An exposed cysteine, sitting on a helix among glutamates and aliphatic side chains, is the most distinctive residue of this site on a DUF4326 domain-containing protein from Hyphomicrobiales. The binder designed against it was a nanobody.

Target sequence: MTKPVRIQLLRKRGFRLEEASLAANGLLAMNVARPGRWGNPWKVKVRGRFHDTNAAAWAGAHDQEINYPFHRTQADAARRAAECYESALCEGRLTRVKIEEVTELRGSNLACWCSLDMPCHADVLLRLANPETIEDVHG

Starting nanobody: QVQLQESGGGLVQAGGSLRLSCKASGIIFEEFIFTWYRQAPGKERELVALIVNVGYKLTVDSVKGRFTISRDNVQNTVYLEMNNLKPEDTAVYYCNAGRIFLRTSYWGQGTQVTVSS

Predicted starting complex, target first:
Amino acid sequence: MTKPVRIQLLRKRGFRLEEASLAANGLLAMNVARPGRWGNPWKVKVRGRFHDTNAAAWAGAHDQEINYPFHRTQADAARRAAECYESALCEGRLTRVKIEEVTELRGSNLACWCSLDMPCHADVLLRLANPETIEDVHG
Amino acid sequence: QVQLQESGGGLVQAGGSLRLSCKASGIIFEEFIFTWYRQAPGKERELVALIVNVGYKLTVDSVKGRFTISRDNVQNTVYLEMNNLKPEDTAVYYCNAGRIFLRTSYWGQGTQVTVSS
Repeated sequence: MTKPVRIQLLRKRGFRLEEASLAANGLLAMNVARPGRWGNPWKVKVRGRFHDTNAAAWAGAHDQEINYPFHRTQADAARRAAECYESALCEGRLTRVKIEEVTELRGSNLACWCSLDMPCHADVLLRLANPETIEDVHG
Repeated sequence: QVQLQESGGGLVQAGGSLRLSCKASGIIFEEFIFTWYRQAPGKERELVALIVNVGYKLTVDSVKGRFTISRDNVQNTVYLEMNNLKPEDTAVYYCNAGRIFLRTSYWGQGTQVTVSS
């Protein structure tokens, strides 16, 4: 059974999501990036040499950005954003999506702008939508 | 120190019932996704059921309608109620508590379920 994966959206000439997704593993993709309803309301912002994680507000509420403790790396800020998304989804605090709707993503690759080597809310969605593929829980 | 302690396994006749328990300590129970897995001799470990804090739960097709996962946030315990048991349900059943971004998950030692014909 083919395991769904993340697909990085690219802003380059000629990029087509369907082609990239099919080339990766033969699956079609769903876009889970902002501004769609699956988008992560927590964003990473760059402030000079530091990285922040800011909430846009509770799950589709807009523009309640809060300065967050500065992170030394972009990866740490991205991890915090993904952790906030995981908590909000699992605790029912997102307003645009409910966790029961995660089954709509089952069997699809998930696309977002995040670099594939960075933590991303798409990792949360992949795991919850495709629990049978959790073979890498060897701790 | 995190501990997951499974209990409730045993020997049962086909058509019978068992309830497995997984008691968790040393974690903030509400923050974890809990999954039951099973592994029969000579087979790969397979997911059986999953439950999230807000009651999102899923069972695989092979046990749908026979197994029910639930949780008790007061007792920090996850249950797997198994009804109409069949010989092919014979396996060691494992409880797992996971968090995606810690890359660390916690496993119990397993409890044996044996269903005789």

Every structure and binding change here was predicted computationally, and none was checked by measurement.

At the start, the binder's CDR2 lay against that cysteine, C90, and target I99. CDR3 reached target E86 and V124, while framework residues covered target P131 and E132. Each variant was made from the best design so far and compared with it, and all edits were to the binder.

R99D changed a CDR3 arginine that grazed target E86. With this edit tried, binding dropped sharply, per the model, and the starting design stayed. The variant could not be placed reliably on the target. A likely reason is repulsion between the new carboxylate and an already acidic helix.

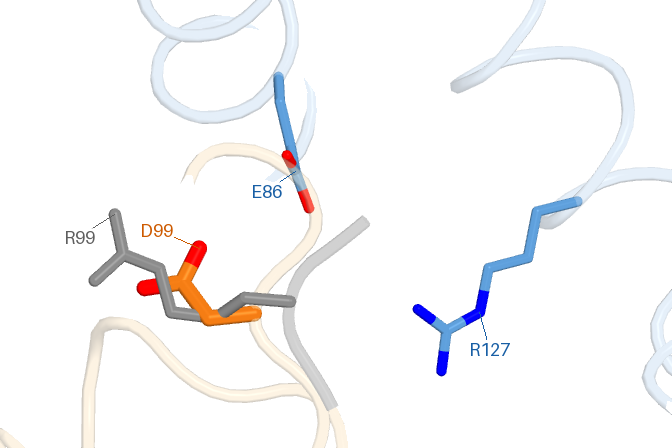
R99D laid onto the earlier design's pose, with the old side chain gray, the new one orange, and target E86 and R127 blue. In every panel, a dashed line is a polar contact in that particular model; only those that persist from model to model count as bonds in the text.

Y56H/R99L/I100L changed the same arginine, a CDR2 tyrosine lying on target I99, E100 and T103, and a CDR3 isoleucine against target E86, V124 and R127. With these edits, the binder appeared to bind far less tightly in the model. No dependable pose emerged, so contacts could not show which edit was responsible.

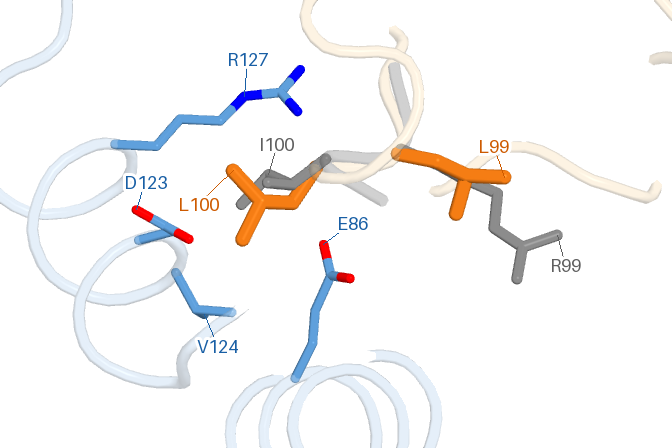
I100L and R99L beside target E86, D123, V124 and R127.

E30S/F101I replaced a CDR1 glutamate that had no lasting contact and a CDR3 phenylalanine resting on target A82, E83, P119, D123 and V124. According to the structural model, the pair greatly increased binding, and both edits were carried forward. I101 sat against target R79, A82, E83 and V124, with its backbone hydrogen-bonded to E86, while S30 brushed target E91. The smaller, branched side chain may have let CDR3 settle closer, and removing an acid may also have helped, but neither edit was tested alone.

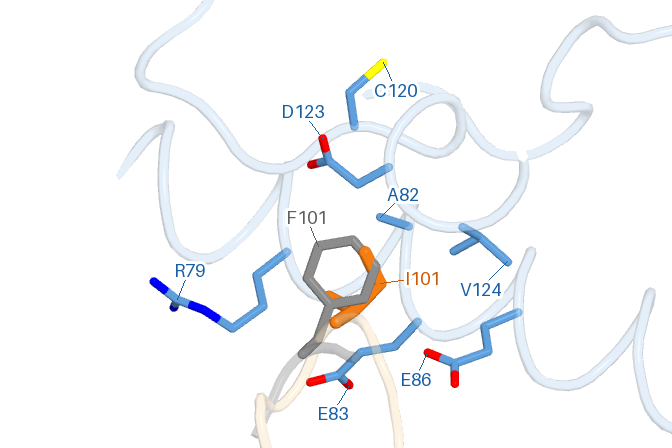
F101I among target R79, A82, E83, E86 and V124.

I33F/L102V altered a CDR1 residue touching target C90 and a CDR3 residue touching target E83. If you made these edits, predicted binding went down. V102 still met E83, but F33 lay on target L128 instead, and binder V54 lost target C90 and E91. The larger ring may have shifted CDR2, at a cost that new contacts from binder L47 and N53 did not repay.

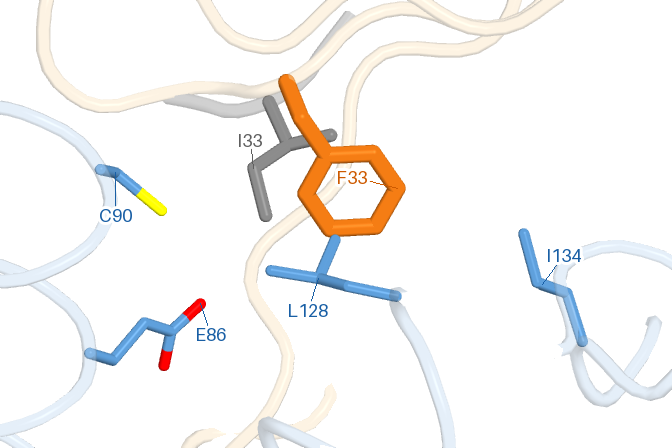
I33F with target E86, C90, L128 and I134.

S30Q/N53D/Y56F changed the serine near target E91, a CDR2 asparagine skimming target C90 and E91, and the tyrosine on target I99, E100 and T103. When this was tried, binding fell steeply, per the model. Q30 made no lasting contact, D53 stayed near E91, and F56 lost T103. Setting an acid beside a glutamate and removing the tyrosine hydroxyl were both plausible costs.

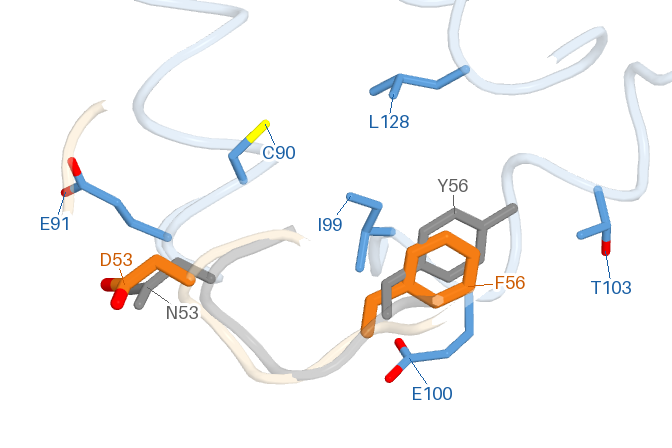
Y56F and N53D with target C90, E91, I99, E100 and T103.

S105H enlarged a CDR3 serine that just reached target V137. With it, the modelled binder appeared to bind about as tightly, and the serine was kept. H105 leaned on V137 and hydrogen-bonded to target R127, and other hydrogen bonds appeared elsewhere. Such bonds may have gained little over the bonds to water they replaced.

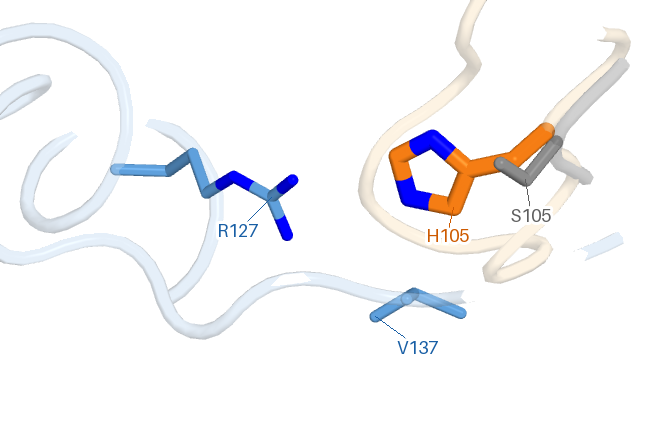
S105H next to target R127 and V137.

I100F/S105N changed that serine along with the isoleucine nestled among target E86, V124, R127 and L128. According to the model, binding decreased greatly. F100 kept the backbone hydrogen bond to E86 but lost the close fit against E86 and V124, while N105 rested on target V137. The ring probably suited this space poorly, though its effect was not isolated.

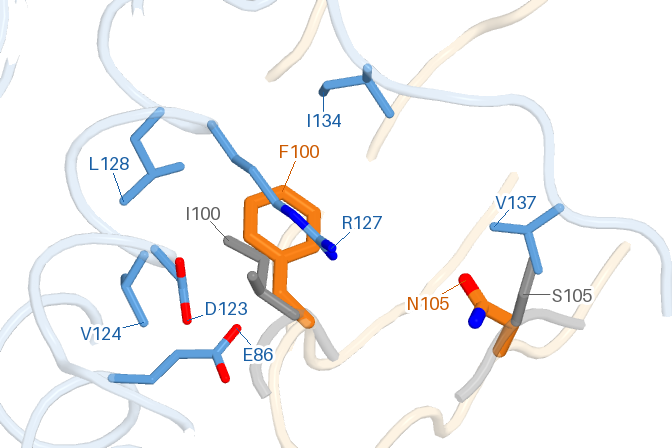
I100F and S105N with target E86, V124, R127, L128 and V137.

R99K exchanged the arginine at the edge of target E86 for another basic residue. If you made this edit, predicted binding went up, and the variant became the best design so far. K99 also only grazed E86, so the contacts did not explain the gain. Perhaps lysine supplied the same charge in a shape the loop held more easily.

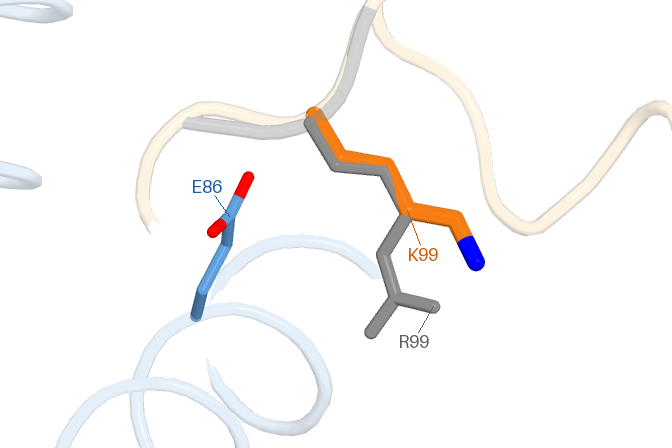
R99K beside target E86.

G98F/K99R put a ring on a CDR3 glycine with no lasting contact and returned the lysine near target E86 to arginine. With the pair tried, binding dropped, per the model. F98 lay against target R127, and R99 formed a salt bridge with E86. Both contacts looked useful, but arginine had already fared worse than lysine, so the reversal may have accounted for the loss.

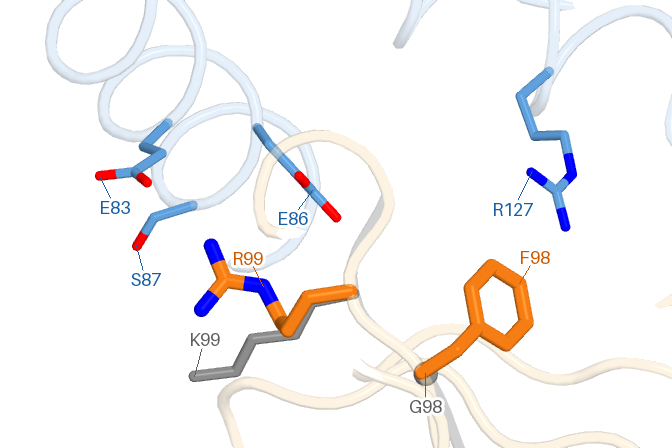
K99R and G98F with target E83, E86, S87 and R127.

V54E/Y56G replaced a CDR2 valine on target C90 and E91 and the tyrosine on target I99, E100 and T103. With these edits, the binder appeared to bind much less tightly in the model. E54 held no contact, and G56 scarcely reached I99. CDR2 had probably lost much of its hydrophobic grip while gaining an unfavorable charge near E91.

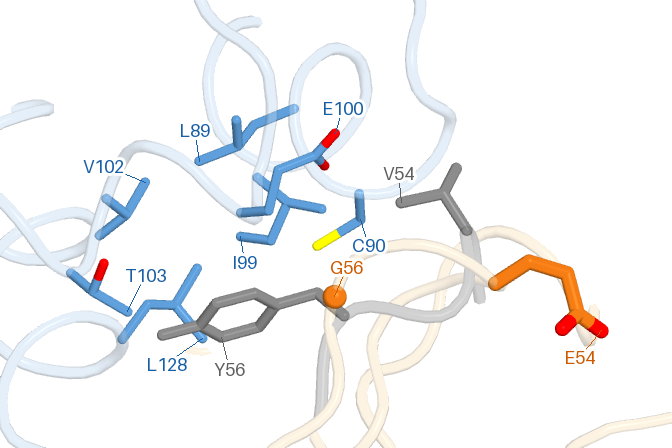
Y56G and V54E with target C90, I99, E100, T103 and L128.

V54I/S105N changed the same valine and the serine, which now brushed target H138. According to the structural model, binding was essentially unaffected, and neither edit was kept. I54 added target I99 and a backbone hydrogen bond with C90, while N105 touched target V137 and bonded to the D136 backbone. The contacts did not explain why these additions brought no gain.

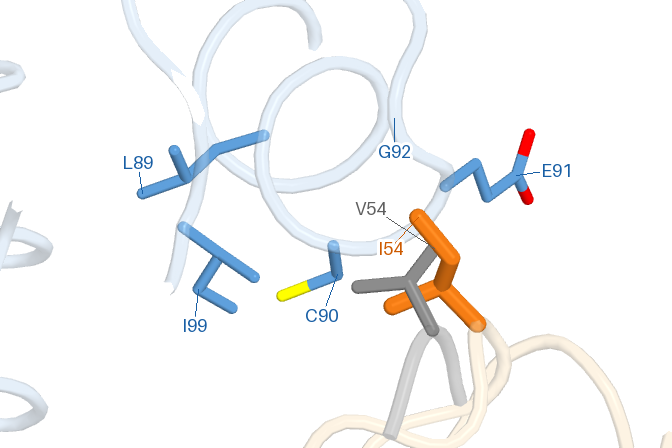
V54I with target C90, E91 and I99.

K99R/I101R changed the lysine near target E86 and the isoleucine on target R79, A82, E83 and V124. If you made these edits, predicted binding went far down. R99 hydrogen-bonded to the target E83 backbone, and R101 lost R79 but formed a salt bridge with target D123. Partly burying a charge may have cost more than the bridge returned, on top of losing the lysine.

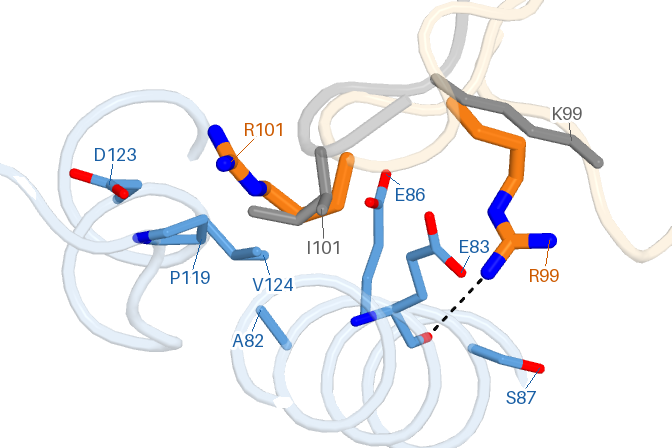
I101R and K99R with target A82, E83, E86, D123 and V124.

L50S/I100T/R103Q altered a CDR2 leucine loosely touching target R127, L128 and P131, the isoleucine among target E86, V124, R127 and L128, and a CDR3 arginine on target V137. When these were tried, binding dropped heavily, per the model. No trustworthy pose was found. Making two hydrophobic residues polar could have undermined the interface, but the three edits could not be separated.

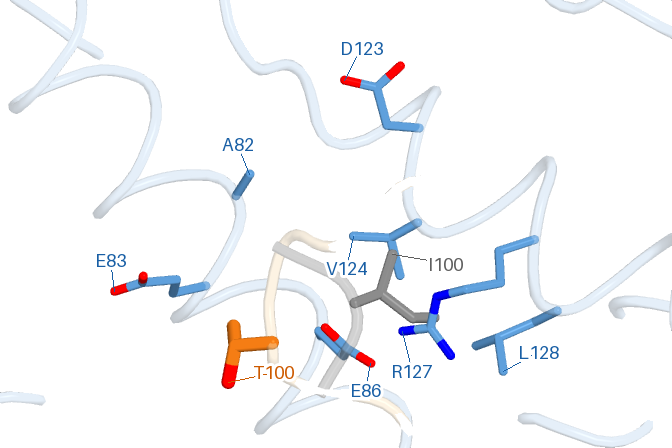
I100T among target E86, V124, R127 and L128.

G55N/G98F/S105T replaced two glycines without lasting contacts, in CDR2 and CDR3, and the serine near target H138. With these edits, the modelled binder appeared to bind more tightly, and all three joined the best design so far. N55 skimmed target I99 and E100, F98 lay on target R127, and T105 met H138. Binder N53 bonded to the target C90 backbone and Y56 reached target V102, although binder I33 and V54 left C90. An aromatic ring against arginine is often favorable and may have helped with K99 retained, but the gain belonged to the set.

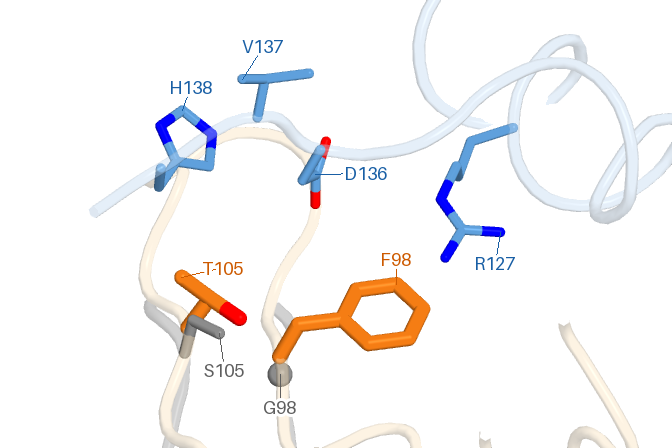
S105T and G98F with target R127, D136, V137 and H138.

V52I/F98L/L102I changed a CDR2 valine on target C90 and I99, the new ring on target R127, and the leucine on target E83. According to the model, binding decreased sharply. I52 added target L128 and I102 kept E83, but L98 lost R127. Binder L47 also left target P131 and E132, and binder E31 came close to the like-charged target E91. Losing the ring or crowding position 52 may have tilted the nanobody.

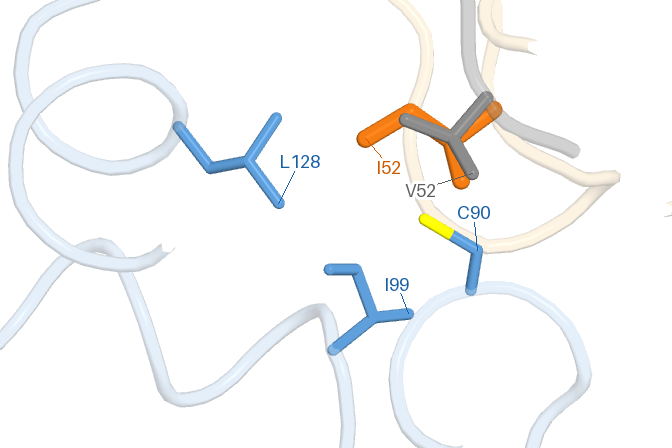
V52I with target C90, I99 and L128.

I101R/L102G replaced the isoleucine on target R79, A82, E83 and V124 and its neighbor on E83. If you made these edits, predicted binding went down a long way. R101 kept the backbone bond to target E86 but lost R79 and A82, and G102 made no lasting contact. Lost hydrophobic contact and a floppier loop were likely contributors.

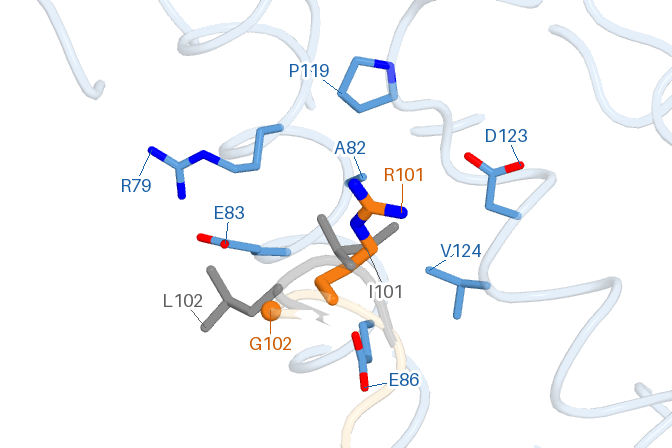
I101R and L102G with target R79, A82, E83, E86 and V124.

The best design overall carried E30S/G55N/G98F/R99K/F101I/S105T. It had a confidently modelled interface and was predicted to bind far better than the starting nanobody.

Final sequence: QVQLQESGGGLVQAGGSLRLSCKASGIIFSEFIFTWYRQAPGKERELVALIVNVNYKLTVDSVKGRFTISRDNVQNTVYLEMNNLKPEDTAVYYCNAFKIILRTTYWGQGTQVTVSS

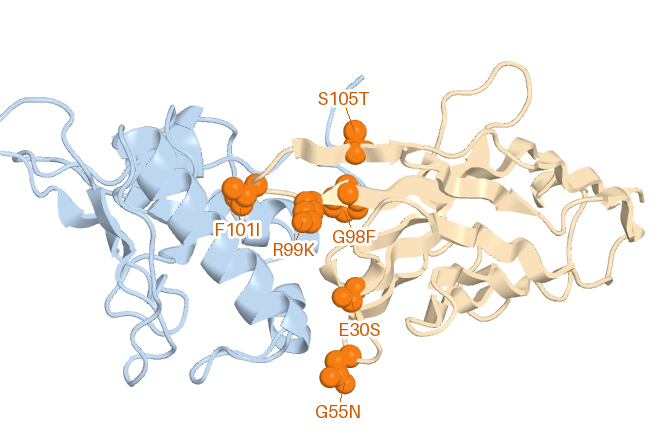
The whole final complex, with the target pale blue, the binder pale orange, and side chains that differ from the start as orange spheres.

For this target, the predictions favored branched hydrophobic side chains in CDR3. Binder I100 sat against target V124, R127 and L128, and I101 against target R79, A82, E83 and V124, both with backbone hydrogen bonds to E86. Around them, the favored binder had lysine at 99, leucine at 102, and phenylalanine at 98 on target R127, the last arriving together with N55 and T105. In CDR2 it kept a compact V52 on target C90 and I99, a neutral N53 bonded to the C90 backbone, and Y56 spanning target I99, T103 and L128. Framework L47, L58 and V60 gave hydrophobic cover to target P131 and E132.

The predictions disfavored aspartate at binder position 99. They also went against variants with acids at 53 or 54, a replaced Y56 or I100, arginine at 101, or extra bulk at 33 or 52, though those edits always came with others. Overall, they favored a snug hydrophobic fit without added negative charge, and extra hydrogen bonds or salt bridges were no guarantee of improvement.